The target is a 2'-5' RNA ligase from Paramecium. The site addressed by this nanobody spans two helical stretches, a short strand and neighboring loops.

Target sequence: MDQQIKKVFHTALVLVPPKQCIDQIQLLRKQYDKAYERWMPHVNLCFPFADPAQFEQVFQALQNHLKDFPAFQVRLREFNHFQHGKNCVMWLNPESENDGIQKLYQEILKVYPQLDDLNKKSEHGFQPHITIGQFGTNQIEQRKKAFQPQFQEVQFQCQEIHMISRNGQDDPFQIMHTIKFKTENPQAYEYPGQK

Starting nanobody: QVQLVESGGGLVQAGGSLRLSCAASGFTVSTAMVAWYRQAPGKQRELVAAILPDGDTVYADFVKGRFTISRGNAKNTVYLQMNSLSVEDTAVYYCATYGRVGSFMGQIYWGQGTQVTVSS

Co-folded model of the target and the binder:
């Protein structure tokens, strides 16, 4: 697979928690996340991502490579943050069994090494996270103290990832393709952003 | 054991007001996430309002300033004051909170609901 990818900011490759486990996240995001209306809850795996004109080819390549990738459990329980000067982004840490998210990211890069933007943007490399919202740096510790003891732990099987697209910058992302993993116990999940 | 009991529903004329109560037991409302949802016949359940652990409030867009969620900590109760009601507000109203669960999915505790009917 030696195909050039045109990167755009109106597409992404994402891990999405199922509708059955996002109610708490959506209550927090509705209040605190500027991106609430445009993005479903997600872990970015590739962003920017491929031009929609290339989606069918990229889907076939990734699906073929990942068809035997083992599904893995994800646990959401811990809040953390990134600091950007006077502003912070609060996020939930997606804890994956057997480093599943990190291994998944490496398998994606084997197919498209050029989709490594998330690995390059931080001194700490790829740091998977689910954004909760934006806060002032002077408030971040107080907010975490309020949220952490009240957040009920969530677990789900990551059995698929999604290629998502939006028409305009203010439009919500929608799922265009689903890349499925190998699992002996498929779960009947629904996902935010499904048509 | 977490329990939620809604009350305060009933029949009201358009333009009128109702105050819904969600009496909680098995947890303390003062720092909890508690939400009001509603479901009209043939429609999916939708968020109406929520109060967050730090006291911030969330409202659905259709509320348009007409409803107010609050806590009565002394009575361990969450309230929904509903003003300027219209026929479109007719629904069963449920309160919900999140329990302690070591499960694969978080658990939501629901009350049994209280009927609100707005007549023209």
């Amino acid at each position: 697979m030696d195909q050039q990818i045109k990167k755009v900011f109106h597409t992404a490759l994402v891990l999405v928690p199922p509708k059955q486990c996002i109610d708490q996240i959506q209550l927090l995001r509705k209040q605190y996340d500027k991106a609430y209306e445009r993005w479903m809850p997600h872990v970015n795996l590739c962003f920017p991502f491929a031009d929609p004109a290339q989606f069918e080819q990229v889907f076939q390549a990734l699906q073929n490579h990942l068809k035997d990738f083992p599904a893995f459990q994800v646990r959401l329980r811990e809040f953390n943050h990134f600091q950007h000067g006077k502003n912070c982004v609060m996020w939930l840490n997606p804890e994956s069994e057997n480093d599943g998210i990190q291994k998944l990211y490496q398998e994606i890069l084997k197919v498209y090494p050029q989709l490594d933007d998330l690995n390059k943007k931080s001194e700490h490399g790829f740091q998977p996270h689910i954004t909760i919202g934006q806060f002032g740096t002077n408030q971040i510790e107080q907010r975490k103290k309020a949220f952490q003891p009240q957040f009920q732990e969530v677990q789900f099987q990551c059995q698929e990832i999604h290629m998502i697209s939006r028409n305009g910058q203010d439009d919500p992302f929608q799922i265009m393709h689903t890349i499925k993993f190998k699992t002996e116990n498929p779960q009947a999940y629904e996902y935010p952003g499904q048509k | 054991q977490v329990q939620l009991v809604e009350s305060g529903g009933g029949l009201v004329q358009a333009g009128g007001s109702l105050r819904l109560s969600c009496a909680a037991s098995g947890f303390t409302v003062s720092t909890a996430m508690v939400a009001w949802y509603r479901q009209a016949p043939g429609k999916q359940r939708e968020l109406v309002a929520a109060i967050l652990p730090d006291g911030d409030t969330v409202y659905a867009d259709f509320v348009k300033g007409r409803f107010t969620i609050s806590r009565g900590n002394a009575k361990n109760t969450v309230y929904l004051q509903m003003n300027s009601l219209s026929v479109e507000d007719t629904a069963v109203y449920y309160c919900a909170t999140y329990g302690r669960v070591g499960s694969f999915m978080g658990q939501i505790y629901w009350g049994q609901g209280t009927q609100v009917t707005v007549s023209s």

Numbering is sequential along each chain, with no antibody scheme applied. Every structure and binding effect here is computed rather than measured. Each mutant is built on and compared with the incumbent, the best design so far.

## Mutant 1: Pro53Gln/Gly106Gln

The predicted binding verdict on Pro53Gln/Gly106Gln: much worsened. Binder Pro53 normally rests against target Phe147 and Gln150, while Gly106 skims target residues 152 to 154. The mutant has no reliable pose. Either glutamine might be too large for its spot.

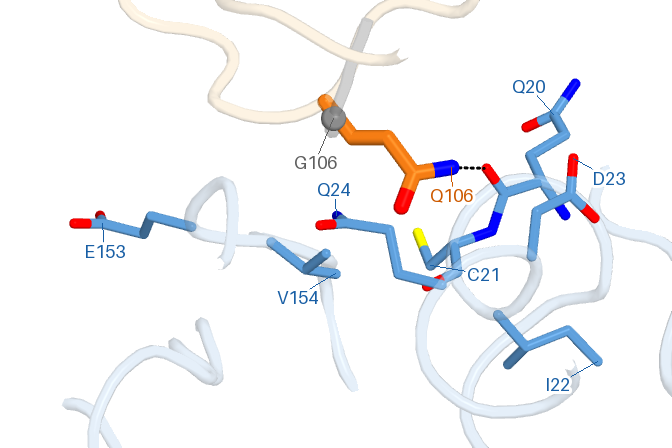
Gly106Gln, with the old side chain gray, the new one orange and target residues, including Glu153 and Val154, blue. Here and below, any dashes link polar atoms that lie close in one sampled model; the discussion ignores those that don't recur across predictions.

## Mutant 2: Ala50Asp/Gly106Lys

For Ala50Asp/Gly106Lys, the computed call on binding is strongly unfavorable. Binder Ala50 sits against target Leu27, a greasy neighbor for a carboxylate. That may explain why no convincing complex forms, though the lysine could also be responsible.

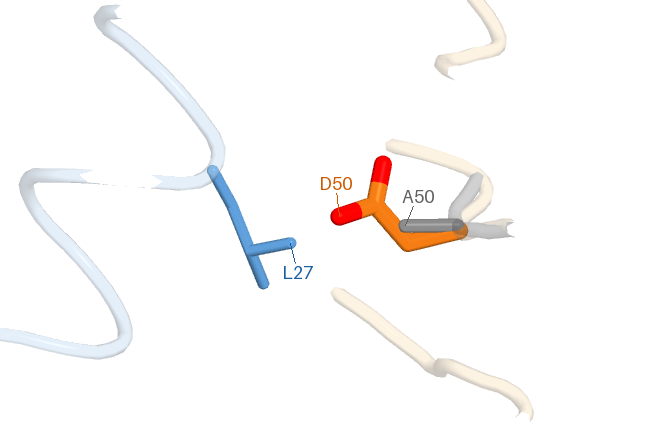
Ala50Asp laid onto the earlier pose, beside target Leu27.

## Mutant 3: Asp54Trp/Tyr98Trp

Looking at Asp54Trp/Tyr98Trp, the predicted verdict is unfavorable. Trp54 keeps the hydrogen bond to target Tyr32 and adds packing, but gives up the salt bridge to target Arg143. Trp98 retains the tyrosine's partners, so the missing charge is the likelier culprit, although binder Leu52 and Ile108 also lose contacts.

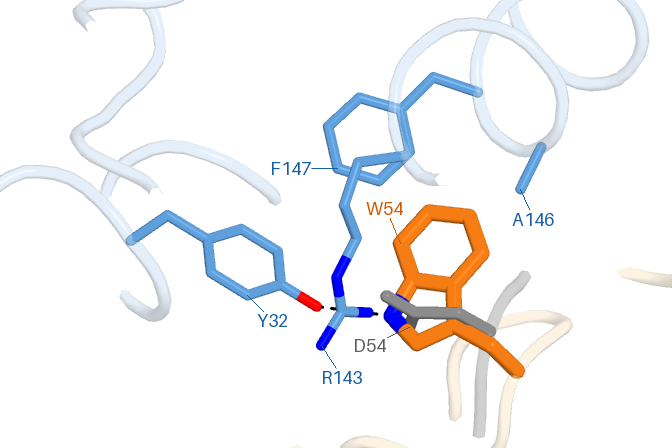
Asp54Trp with target Tyr32, Arg143, Ala146 and Phe147.

## Mutant 4: Tyr98Gly

The Tyr98Gly variant shows essentially unchanged predicted binding. The ring's packing against target Asp23, Gln24 and Leu27 disappears. Perhaps in compensation, binder Pro53 reaches target Ala146 and Gly106 gains a backbone hydrogen bond with target Glu153. The incumbent keeps Tyr98.

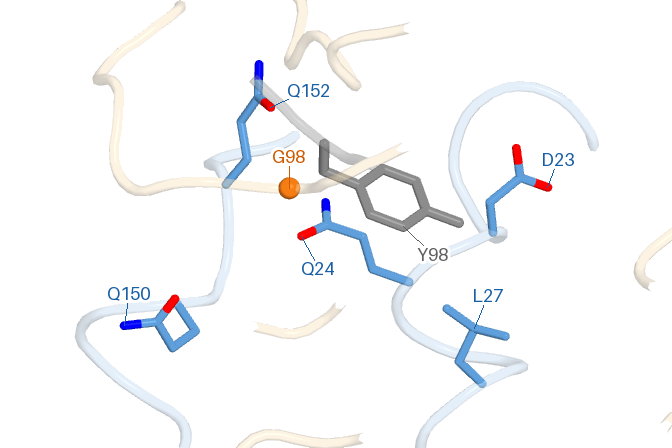
Tyr98Gly with target Asp23, Gln24, Leu27 and Gln152.

## Mutant 5: Met33Leu/Phe104Arg/Met105Leu

With Met33Leu/Phe104Arg/Met105Leu in place, modelled binding is far weaker than the incumbent's. Met33 ordinarily contacts target Gln24 and Leu28, Phe104 pairs its backbone with target Gln155, and Met105 lies against target Gln20, Cys21 and Tyr189. Branched leucines may fit worse than flexible methionines, but no dependable pose emerges to assign blame.

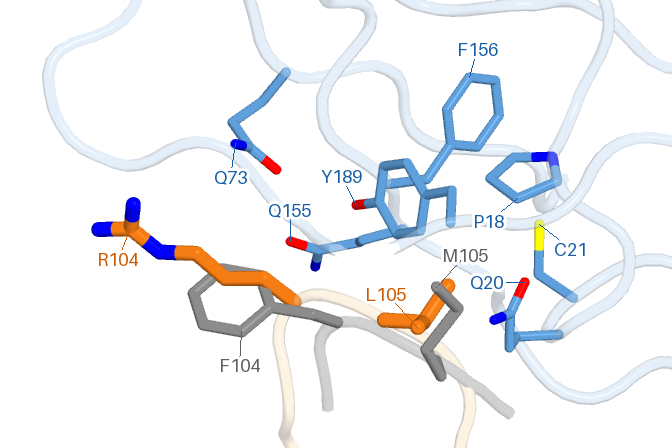
Met105Leu and Phe104Arg with target Gln20, Cys21, Gln155 and Tyr189.

## Mutant 6: Gly99Leu/Ile108Lys

The computed binding verdict on Gly99Leu/Ile108Lys: worsened. Lys108 trades packing against target Asp23 for a salt bridge, while Leu99, like the glycine, only grazes target Gln152. The contacts don't explain the loss, but evidently a new charge pair guarantees nothing.

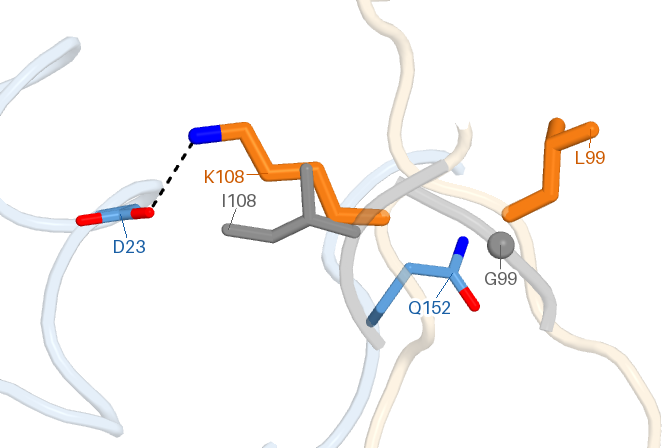
Ile108Lys and Gly99Leu with target Asp23 and Gln152.

## Mutant 7: Met33Phe/Gln107His

For Met33Phe/Gln107His, the predicted call is favorable, and both join the incumbent. In CDR1, Phe33 holds on to target Gln24 and Leu28 and extends to Gln150, while His107 drops a marginal contact with target Gln152. The ring's broader surface plausibly helps, though neither substitution is tested alone.

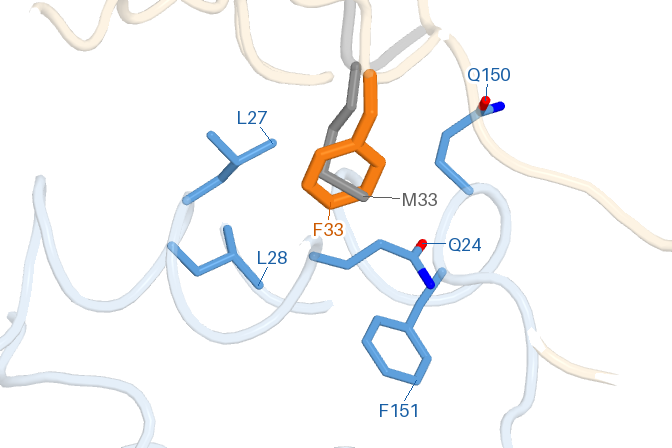
Met33Phe with target Gln24, Leu28, Gln150 and Phe151.

## Mutant 8: Pro53Gly

Looking at Pro53Gly, the modelled verdict is strongly unfavorable. This CDR2 proline leans on target Gln150, and replacing it is enough to leave no credible pose. Its ring probably supplies both compact packing and a backbone restraint that glycine lacks.

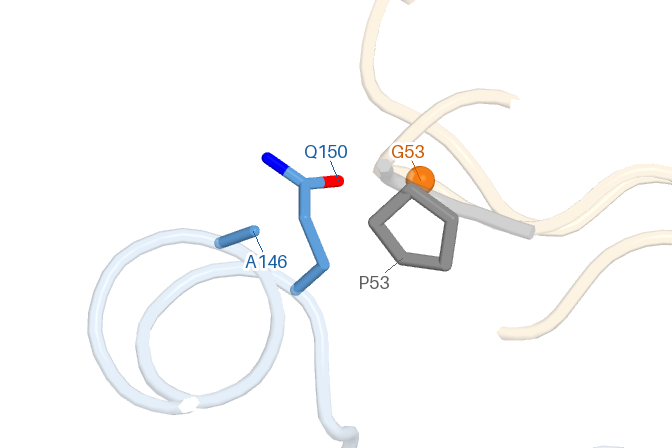
Pro53Gly laid onto the earlier pose, with target Ala146 and Gln150.

## Mutant 9: Tyr59Gln

The Tyr59Gln variant shows better predicted binding and becomes the incumbent. Either side chain merely brushes target Lys30. Binder Phe104 gains packing against target Gln155, over in CDR3, but the local contacts offer no explanation.

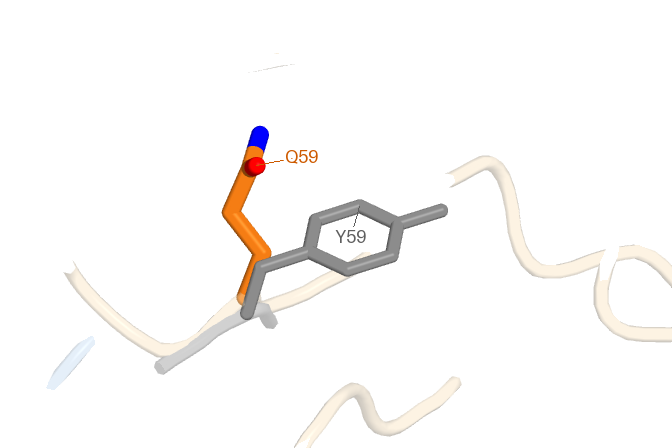
Tyr59Gln, with no target residue near enough to draw.

## Mutant 10: Gly99Asn/Phe104Tyr/Gly106Trp

With Gly99Asn/Phe104Tyr/Gly106Trp in place, predicted binding is far weaker than the incumbent's. The nanobody docks differently: position 104 loses its backbone bond to target Gln155, Asn99 has no steady partner, and Trp106 meets target Asp99, Gln102 and Gln127, outside the original site. All three larger residues tried at 106 accompany heavy losses, suggesting limited room, though none is isolated.

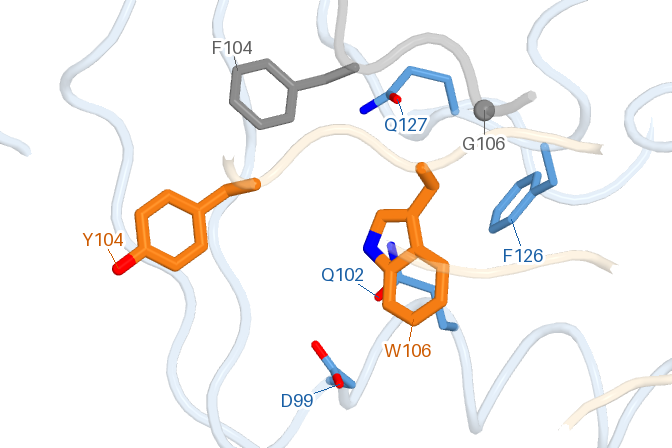
Gly106Trp and Phe104Tyr, with the old binder laid onto the new pose by target Asp99, Gln102, Phe126 and Gln127.

## Mutant 11: Pro53Leu/Asp56Trp/Tyr98Leu

The predicted binding verdict on Pro53Leu/Asp56Trp/Tyr98Leu: much worsened. No trustworthy pose remains. Besides the proline, the binder loses Asp56, which hydrogen-bonds to target Tyr32 and pairs with target Arg143. Since position 98 tolerates glycine, the two CDR2 substitutions are the stronger suspects.

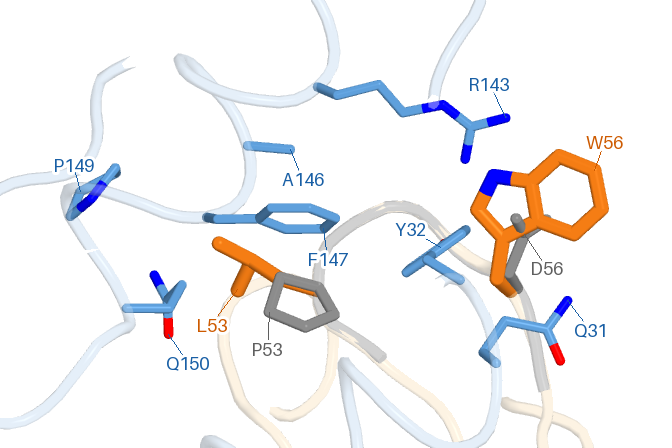
Asp56Trp and Pro53Leu laid onto the earlier pose, with target Tyr32, Arg143, Phe147 and Gln150.

## Mutant 12: Gly99Gln

For Gly99Gln, the computed call is unfavorable. Position 99 still hardly reaches target Gln152, but binder Met105 loses its packing with target Gln20 and Cys21. Glycine may permit a CDR3 shape that seats Met105, consistent with the poorer mutants carrying leucine or asparagine here.

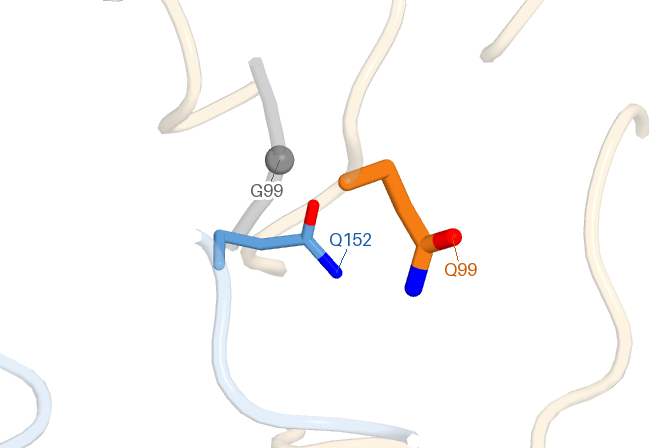
Gly99Gln with target Gln152.

## Mutant 13: Leu52Tyr/Phe104Leu

Looking at Leu52Tyr/Phe104Leu, the predicted verdict is strongly unfavorable. Binder Leu52 nestles among target Leu27, Gln31 and Tyr32, where tyrosine may be too bulky. The ring lying against target Gln155 goes too, and with the pose uncertain, the two effects can't be separated.

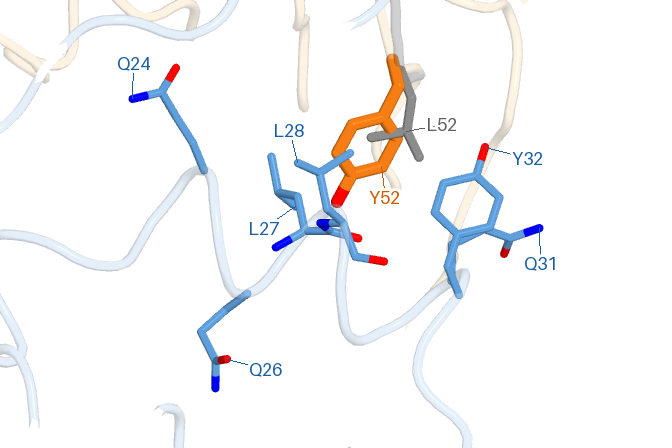
Leu52Tyr laid onto the earlier pose, with target Leu27, Leu28, Gln31 and Tyr32.

## Mutant 14: Val58Asn

The Val58Asn variant shows far poorer predicted binding. Valine contacts target Lys30 and Gln31; asparagine keeps the former and hydrogen-bonds to the backbone of target Leu27. That bond probably fails to repay the cost of stripping water from an amide and losing nonpolar packing.

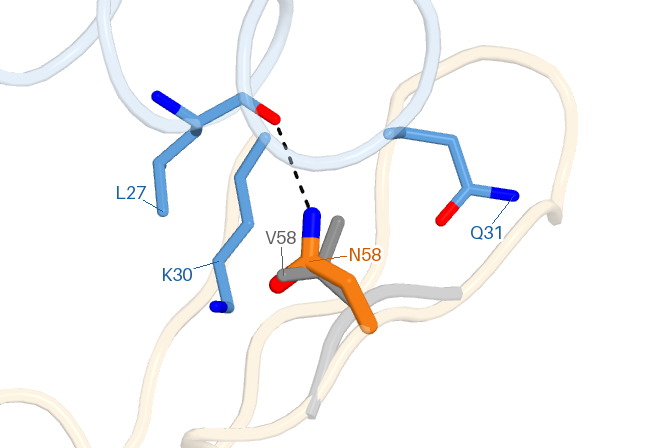
Val58Asn with target Leu27, Lys30 and Gln31.

## Mutant 15: Thr31Gln/Phe33Met/Phe104Ser

With Thr31Gln/Phe33Met/Phe104Ser in place, modelled binding is stronger than the incumbent's, and all three carry forward. Binder Gln31 touches target Gln150 without threonine's hydrogen bond, and the restored Met33 contacts target Gln24, Leu28 and Phe151. Ser104 keeps the backbone bond to target Gln155, which evidently needs no aromatic ring.

Elsewhere, binder Leu52, Asp56 and Arg100 gain packing with target Leu28, Gln31 and Glu153 respectively, while Asp54 loses target Phe147. No single substitution can claim the improvement.

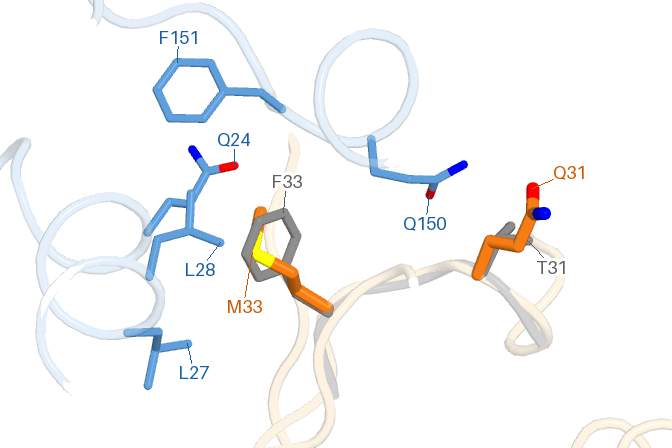
Phe33Met and Thr31Gln with target Gln24, Leu28, Gln150 and Phe151.

## Mutant 16: Pro53Ile/Ser104Ala/Met105Pro

The computed binding verdict on Pro53Ile/Ser104Ala/Met105Pro: much worsened. The nanobody cannot be placed reliably. Proline at 105 removes a long side chain from target Pro18, Gln20, Cys21 and Tyr189, and may distort the neighboring backbone bond to target Gln155. Losing binder Pro53 could also suffice.

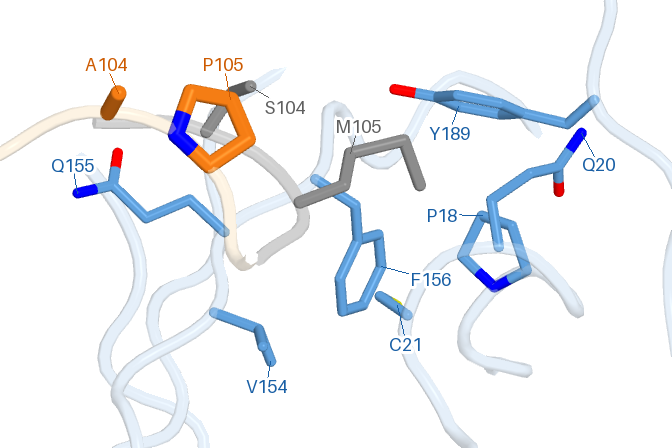
Met105Pro and Ser104Ala laid onto the earlier pose, with target Pro18, Cys21, Gln155 and Tyr189.

## Mutant 17: Gln31Trp/Arg100Asn/Ser103Tyr

For Gln31Trp/Arg100Asn/Ser103Tyr, the predicted call is strongly unfavorable. Asparagine cannot reproduce Arg100's salt bridge with target Glu153, and large rings arrive at positions beside target Gln150 and Gln155. Lost charge or crowding could explain the lack of a settled pose.

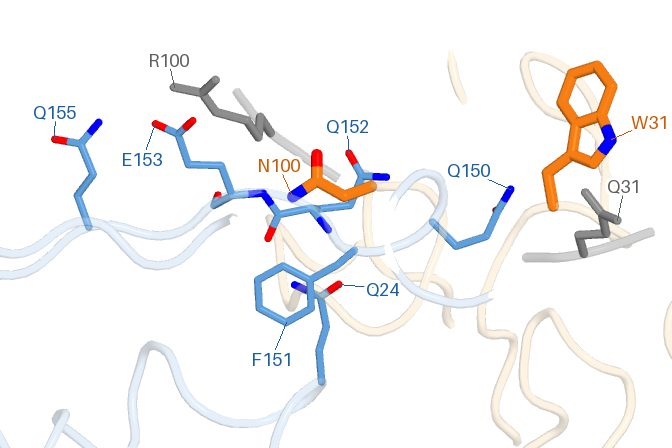
Arg100Asn and Gln31Trp laid onto the earlier pose, with target Gln150, Glu153 and Gln155.

## The resulting design

Mutant 15 is the best overall, with a confidently modelled interface and far better predicted binding than the start. Its net substitutions are Thr31Gln/Tyr59Gln/Phe104Ser/Gln107His.

Final nanobody: QVQLVESGGGLVQAGGSLRLSCAASGFTVSQAMVAWYRQAPGKQRELVAAILPDGDTVQADFVKGRFTISRGNAKNTVYLQMNSLSVEDTAVYYCATYGRVGSSMGHIYWGQGTQVTVSS

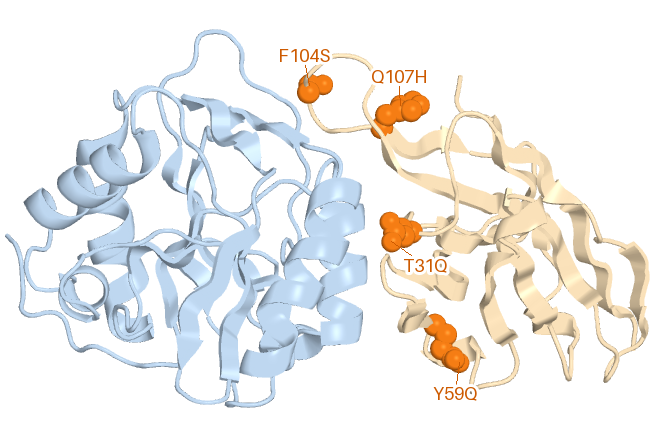
The final complex, with the target pale blue, the binder pale orange and side chains differing from the start as orange spheres.

## What this target wants

Against the target helix carrying Leu27, Leu28 and Lys30, the predictions favor modestly sized nonpolar side chains: binder Ala50, Leu52 and Val58. Position 33 accommodates methionine or phenylalanine. Binder Pro53 belongs against target Phe147 and Gln150, with aspartates at 54 and 56 engaging target Tyr32 and Arg143.

In CDR3, they favor glycine at 99 and probably 106, arginine at 100 facing target Glu153, a backbone at 104 that pairs with target Gln155, and a flexible methionine at 105. Serine is enough at 104, and the Tyr98 ring looks dispensable despite its contacts.

The clearest things to avoid, each tested alone, are glycine at 53, asparagine at 58 and glutamine at 99. More tentatively, the combined mutants argue against charge at 50 and large aromatics at 52, 54, 56 or 106.